Substitutions in a nanobody against a bacterial DUF4160 protein

The starting design was a nanobody modelled against a bacterial DUF4160 domain-containing protein, which it met with CDR2, CDR3 and part of its framework. All structures and effects described here are computational predictions, untested by experiment.

Target sequence: MSYWNYRVIRRYHEESETETFHIHEVYYSDDHNIEAWTASAIAPMGETLPELQEDIEFMAKAFEGPVLVEKSESGKEILVEFEEVIHEEKRQKRRY

Starting nanobody: QVQLVESGGGLVQAGGSLRLSCAASGITLSKLITAWYRQDPGKQRALVARIRRLGPTIYDDSVKGRFTISRDNAKNTVHLQMNSLKPEDTAVYYCNAINRKSRPAYWGQGTQVTVSS

The two are predicted to dock like this:
Amino acid sequence: MSYWNYRVIRRYHEESETETFHIHEVYYSDDHNIEAWTASAIAPMGETLPELQEDIEFMAKAFEGPVLVEKSESGKEILVEFEEVIHEEKRQKRRY
Amino acid sequence: QVQLVESGGGLVQAGGSLRLSCAASGITLSKLITAWYRQDPGKQRALVARIRRLGPTIYDDSVKGRFTISRDNAKNTVHLQMNSLKPEDTAVYYCNAINRKSRPAYWGQGTQVTVSS
Repeated sequence: MSYWNYRVIRRYHEESETETFHIHEVYYSDDHNIEAWTASAIAPMGETLPELQEDIEFMAKAFEGPVLVEKSESGKEILVEFEEVIHEEKRQKRRY
Repeated sequence: QVQLVESGGGLVQAGGSLRLSCAASGITLSKLITAWYRQDPGKQRALVARIRRLGPTIYDDSVKGRFTISRDNAKNTVHLQMNSLKPEDTAVYYCNAINRKSRPAYWGQGTQVTVSS
């Protein structure tokens, strides 16, 4: 059964050399692999005030999982854990 | 048993229009958040449009003004009216439904849209 949750996606902005963090919907296959996510960040929303509050509380659970980054591999977009990106950057620097 | 079935895809020339339909059984779309996603080969599914239970809609910037999502509660269907189609709109389009308070996500099998120049 496919399922979904909120996750944090980190984006790096080369022009300003800054990073931003955003909440996205992330969708999973039965084998727990990420199969889709929202291209744009999701703002909290409710059709009533209590629903907005509940949505914010649900979004807060995104911090329970690792931060993700978008990566392009062989023409395919994937999401990977932010620590994996930092780990790869450190290994490349050690080659000097 | 939940089933989402897309229809209305096909081949169309640039500037043309198509109307996609998503018929649901086993769930009631008026109680859910329903969306259309699209996917190119080797890419992940990108949100195109979403309609919430009481009607608020969200569109990806690339389709605003050209695409309209709507829901027919009596027929338990959601539609995507696609106007002014561009070759860049060529993709497999998927119907999606979720409940914010539960984990299941429901997907259709997809319908191909091909826009020729």

Numbering is sequential along each chain and follows no antibody scheme. CDR3 paired its backbone with target S2 and W4, while its I98 and A105 rested against target W4 and Y27. Binder R50, R53, R100 and K101 formed salt bridges with acidic target residues. Each mutant was compared with its parent sequence, the best design at that point, and only improvements were carried forward.

For the R53E mutant, the predicted strength of binding persisted. This CDR2 residue lost its salt bridges to target E47 and E51 and brought a negative charge near E47, but kept its backbone hydrogen bond there. Its charge apparently mattered little.

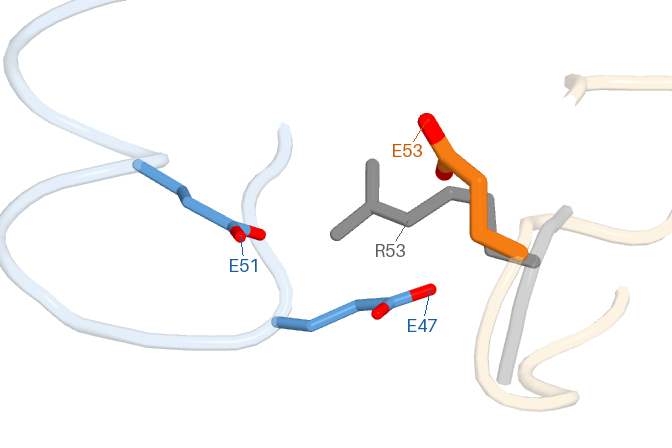
R53E beside target E47 and E51, with the old side chain gray, the new one orange and target residues blue. Here and below, any dashes link polar atoms that lie close in one sampled model; only those that persist from model to model count as bonds in the text.

The predicted consequence of L54F, R100Y and A105P together was greatly weakened binding. In the parent sequence, these residues had contacted target E47, bridged to target D55 and paired with target S2, respectively. The mutant could not be placed reliably. Proline lacks the amide hydrogen used in backbone pairing, which suggested one cause, although no substitution was isolated.

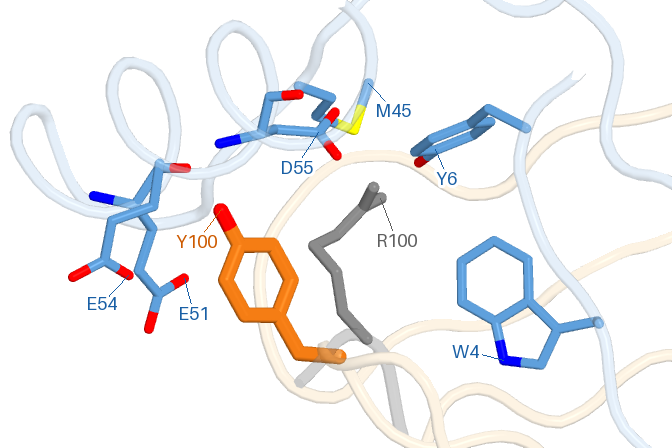
R100Y superimposed on the parent pose, near target W4, Y6, E51 and D55.

In this binder, R50V reduced predicted binding. The CDR2 arginine had formed a salt bridge with target E25 and a hydrogen bond with target Y27. The mutant's placement was uncertain, but a short, nonpolar valine could supply neither interaction, which probably explained the loss.

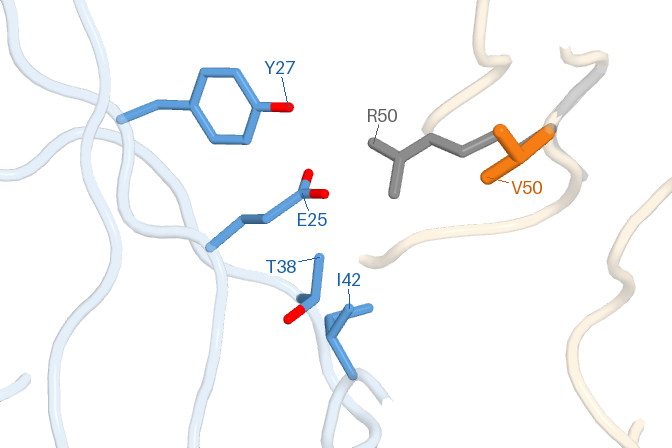
R50V superimposed on the parent pose, near target E25, Y27, T38 and I42.

The mutant with R52Y and P56L was expected to gain affinity, and it became the parent sequence. In CDR2, Y52 kept the arginine's contact with target M45 and added E47, while L56 reached M45 where proline had only grazed E47. Together they plausibly gave the methionine better hydrophobic cover. Binder R100 also gained bonds to target E51 and the M45 backbone.

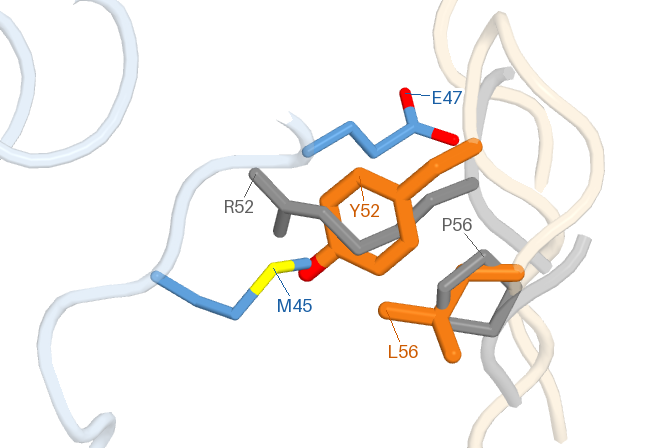
R52Y and P56L beside target M45 and E47.

For the I98L mutant, computed binding strength held steady. Leucine lay against target W4 and Y27 as isoleucine had, so either isomer seemed to suit this aromatic patch, despite the loss of some polar contacts elsewhere.

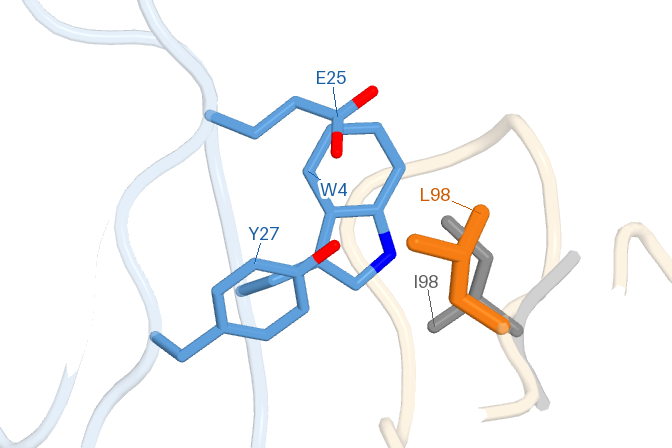
I98L beside target W4, E25 and Y27.

The modelled consequence of R100L with A105F was weakened binding. Leucine gave up the arginine's bonds to target M45 and E51 and only brushed D55 and F58. Phenylalanine reached further, to target Y28 and E35, but backbone pairing with S2 disappeared, as did neighbouring CDR3 bonds to target W4. Either substitution could have been responsible.

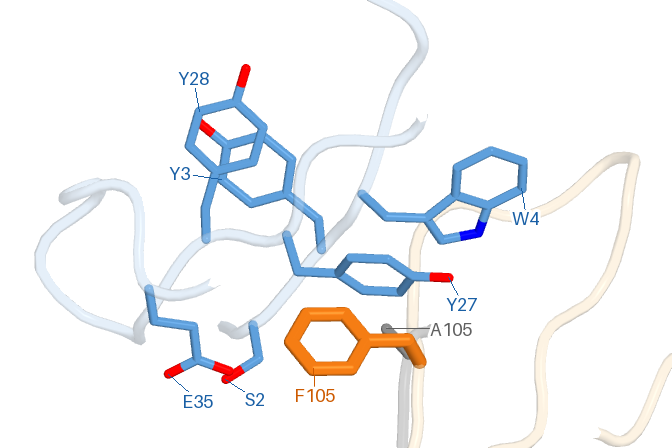
A105F among target S2, Y3, W4, Y27, Y28 and E35.

On its own, R100F reduced predicted binding. The ring lay against target M45, E51 and D55 but could not replace the hydrogen bond to the M45 backbone or the salt bridge to E51. This acidic site appeared to prefer a positively charged hydrogen bond donor to nonpolar bulk.

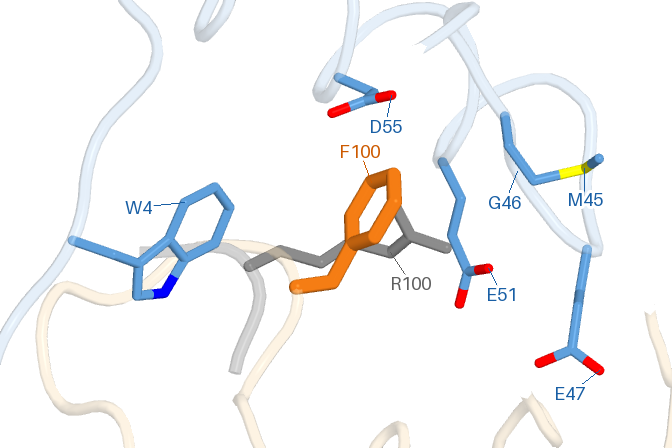
R100F near target W4, M45, E51 and D55.

The mutant with R50Y, R53H and P104V was expected to keep the affinity of the parent sequence. Y50 and H53 replaced salt bridges with hydrogen bonds to the same target residues, E25 and E51 respectively, and valine took over proline's contact with target M1. Set beside R50V, this suggested that position 50 needed a polar group able to reach E25, though not necessarily a charge.

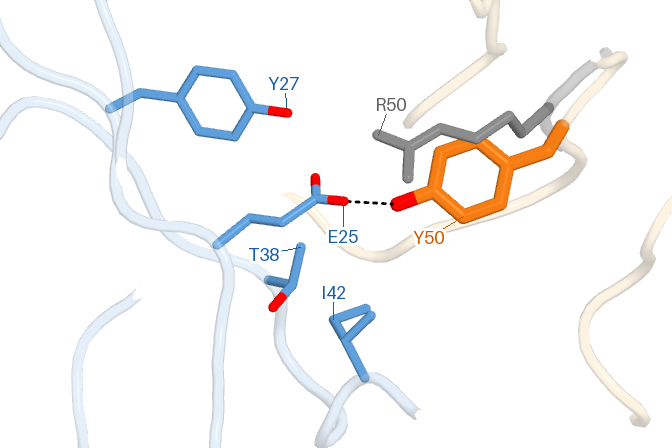
R50Y near target E25, Y27, T38 and I42.

For the mutant with L54F, L56I and I98V, the predicted strength of binding shrank. Each position kept its target partners: E47 for 54, M45 for 56, and W4 and Y27 for 98. Those contacts did not explain the decline, although framework K43 and W107 lost bonds to target E77 and E35.

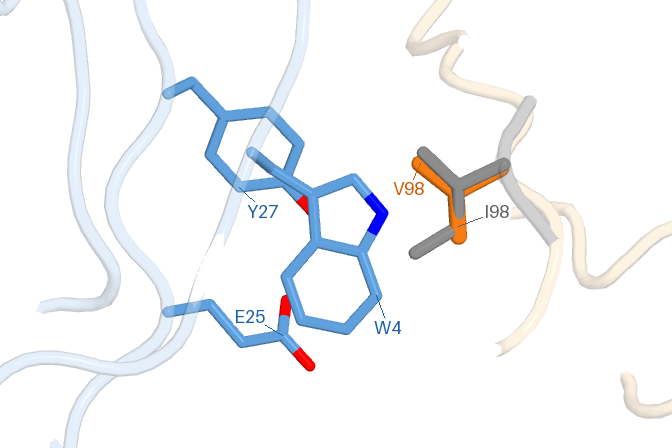
I98V beside target W4, E25 and Y27.

The computed consequence of L54K with A105S was preserved binding. Lysine retained leucine's packing and backbone hydrogen bond with target E47, suggesting a tolerant position. Serine stayed against target Y3 and Y27, though it lost alanine's pairing with S2.

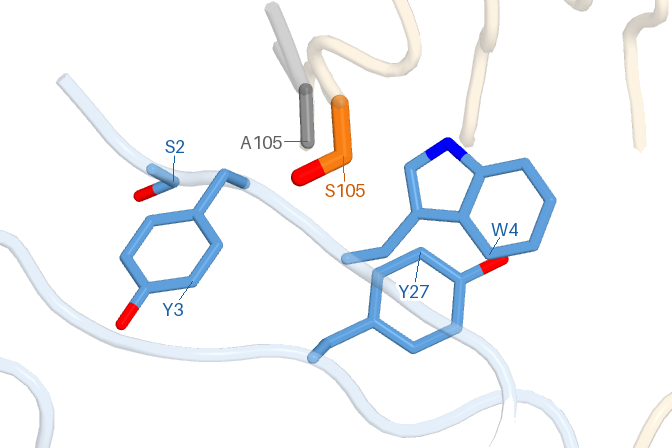
A105S among target S2, Y3, W4 and Y27.

In this binder, R103N did not appreciably alter predicted binding. The CDR3 residue exchanged contact with target Y3 for backbone pairing with W4. Binder K43 and R100 lost salt bridges, so gains and losses may have cancelled.

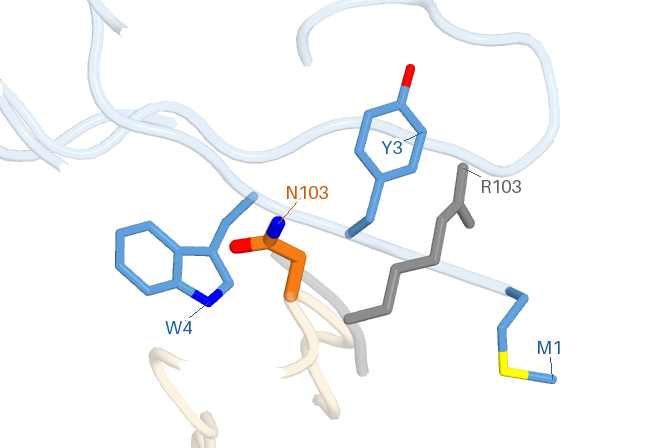
R103N near target M1, Y3 and W4.

The R103Y mutant was expected to retain the affinity of the parent sequence. Tyrosine hardly reached target Y3, against which arginine had rested, implying that this contact contributed little.

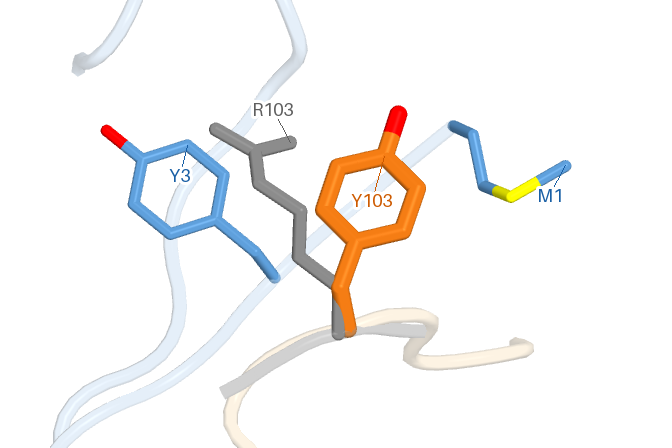
R103Y near target M1 and Y3.

For the P104S mutant, the predicted strength of binding grew, and the substitution was carried forward. Serine gave up proline's contact with target M1 and only skimmed S2, Y3 and W4. Around it, backbone bonding to target W4 shifted from binder K101 and S102 to R103, and A105 gained contact with W4. Removing the rigid proline may have let CDR3 settle better along the target strand.

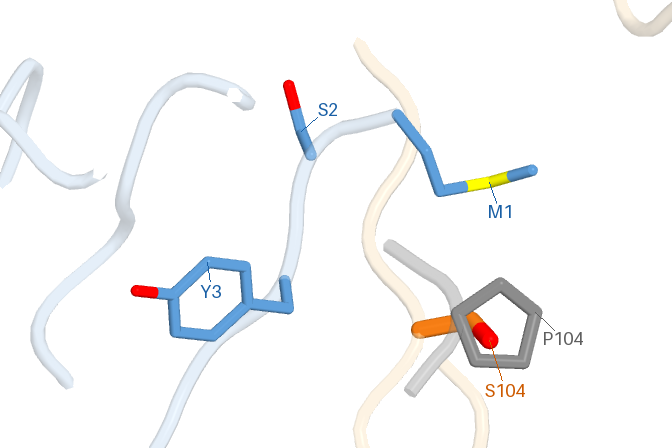
P104S beside target M1, S2 and Y3.

The modelled consequence of G55H, L56S and K101Y was strengthened binding, and all three entered the parent sequence. In CDR2, H55 made a backbone hydrogen bond to target E47, which glycine had scarcely met, and S56 traded packing on target M45 for backbone and side-chain bonds to E47. In CDR3, lysine had been only marginally in contact with target E54, whereas Y101 hydrogen-bonded to it and lay against target F58, using both hydroxyl and ring. Either loop could have supplied the gain.

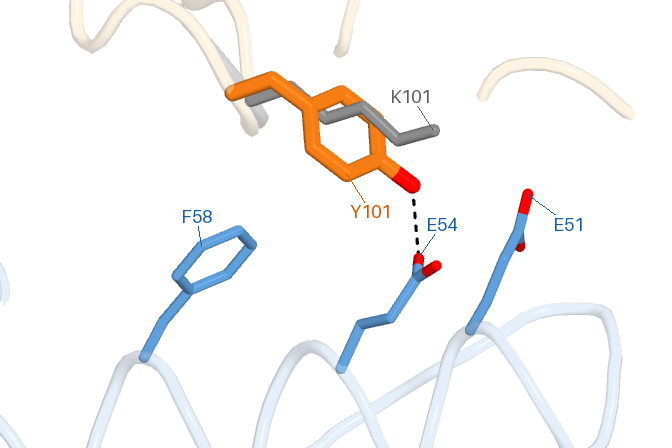
K101Y beside target E51, E54 and F58.

In this binder, R53I left predicted binding about the same. The salt bridge to target E51 disappeared while the backbone bond to E47 remained, again suggesting that the main chain did the useful work here.

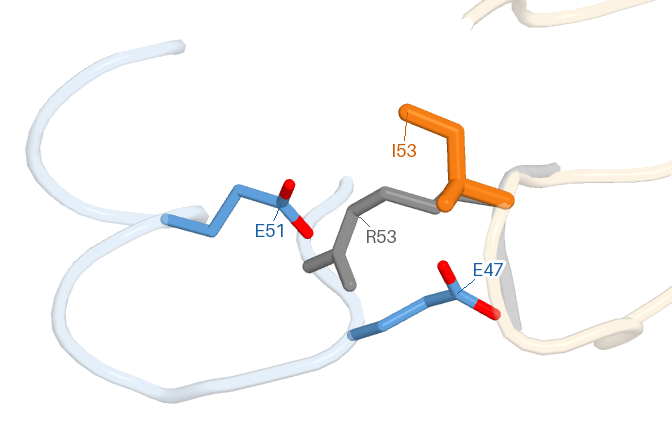
R53I beside target E47 and E51.

The mutant with N96Y, I98L and A105S was expected to lose a great deal of affinity. Y96 pressed against target Y27, which asparagine had only grazed, while L98 lost Y27 and kept W4. S105 added a bond to the target Y3 backbone but also left Y27, and binder Y37 and R100 lost bonds to target E25 and D55. Since I98L and A105S had been tolerated earlier, crowding by the tyrosine was a plausible but unproven cause.

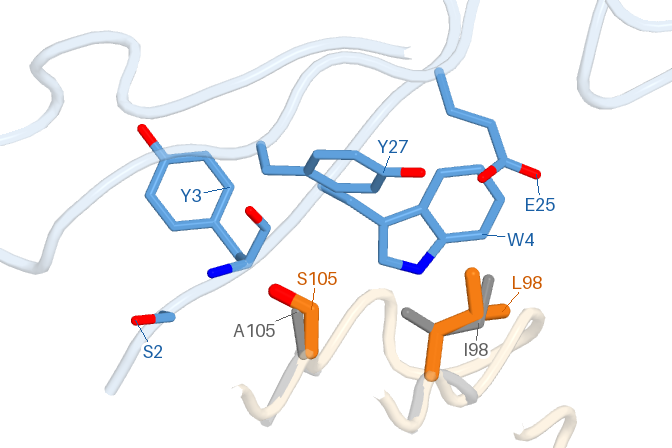
A105S and I98L among target S2, Y3, W4, E25 and Y27.

For the mutant with N99D and A105S, computed binding strength fell. In CDR3, D99 kept asparagine's backbone bond to target W4, while S105 kept most of alanine's contacts and bonded to the target Y3 backbone. The contacts offered no clear explanation, though added negative charge may have been unfavorable near an acidic surface.

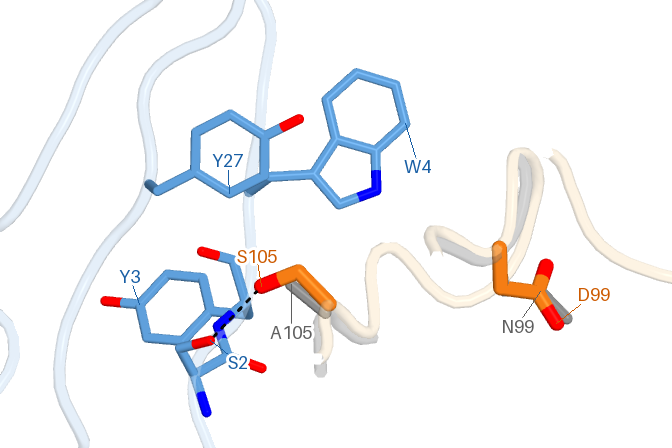
A105S and N99D near target S2, Y3, W4 and Y27.

The predicted consequence of R53I, R103G and A105S was preserved binding. I53 again gave up the bridge to target E51, and S105 again bonded to target Y3. Glycine lost arginine's packing on target W4 but kept the backbone pairing and removed a positive charge near target K61. The tolerance of serine here pointed toward N99D in the preceding mutant, without isolating it.

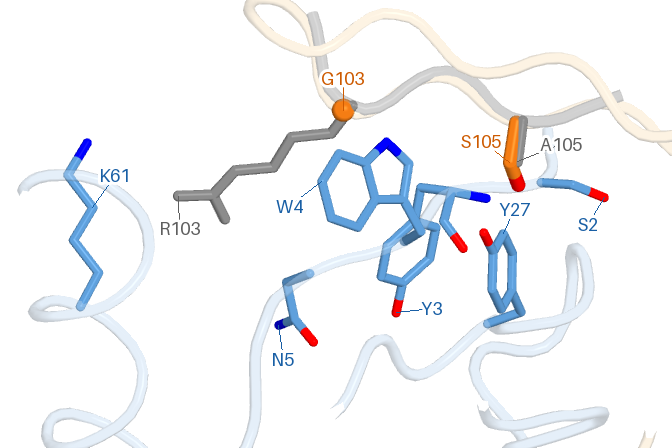
A105S and R103G near target S2, Y3, W4, Y27 and K61.

The best design overall carried R52Y, G55H, P56S (by way of leucine), K101Y and P104S. It was predicted to bind far better than the start, with moderate confidence in its modelled interface.

Final nanobody: QVQLVESGGGLVQAGGSLRLSCAASGITLSKLITAWYRQDPGKQRALVARIYRLHSTIYDDSVKGRFTISRDNAKNTVHLQMNSLKPEDTAVYYCNAINRYSRSAYWGQGTQVTVSS

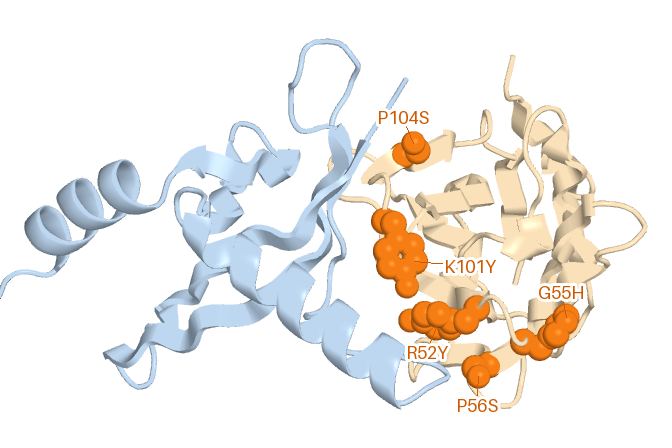
The final complex, with the target pale blue, the binder pale orange and side chains that differ from the start as orange spheres.

The predictions favored a binder whose CDR3 backbone paired with target S2 and W4, with serine rather than proline at 104, a small residue at 105, and isoleucine or leucine at 98 against target W4 and Y27. The target's acidic residues were best served by arginine at binder position 100 and a long hydrogen bond donor at 50. Tyrosine at 52 against target M45, histidine and serine at 55 and 56 around target E47, and tyrosine at 101 against target E54 and F58 were favored as parts of combinations. Binder positions 53 and 103 accepted varied side chains. The predictions argued against nonpolar replacements at 50 and 100 and, less certainly because these came with other substitutions, against proline or phenylalanine at 105, phenylalanine at 54, bulk at 96, valine at 98 and an acid at 99.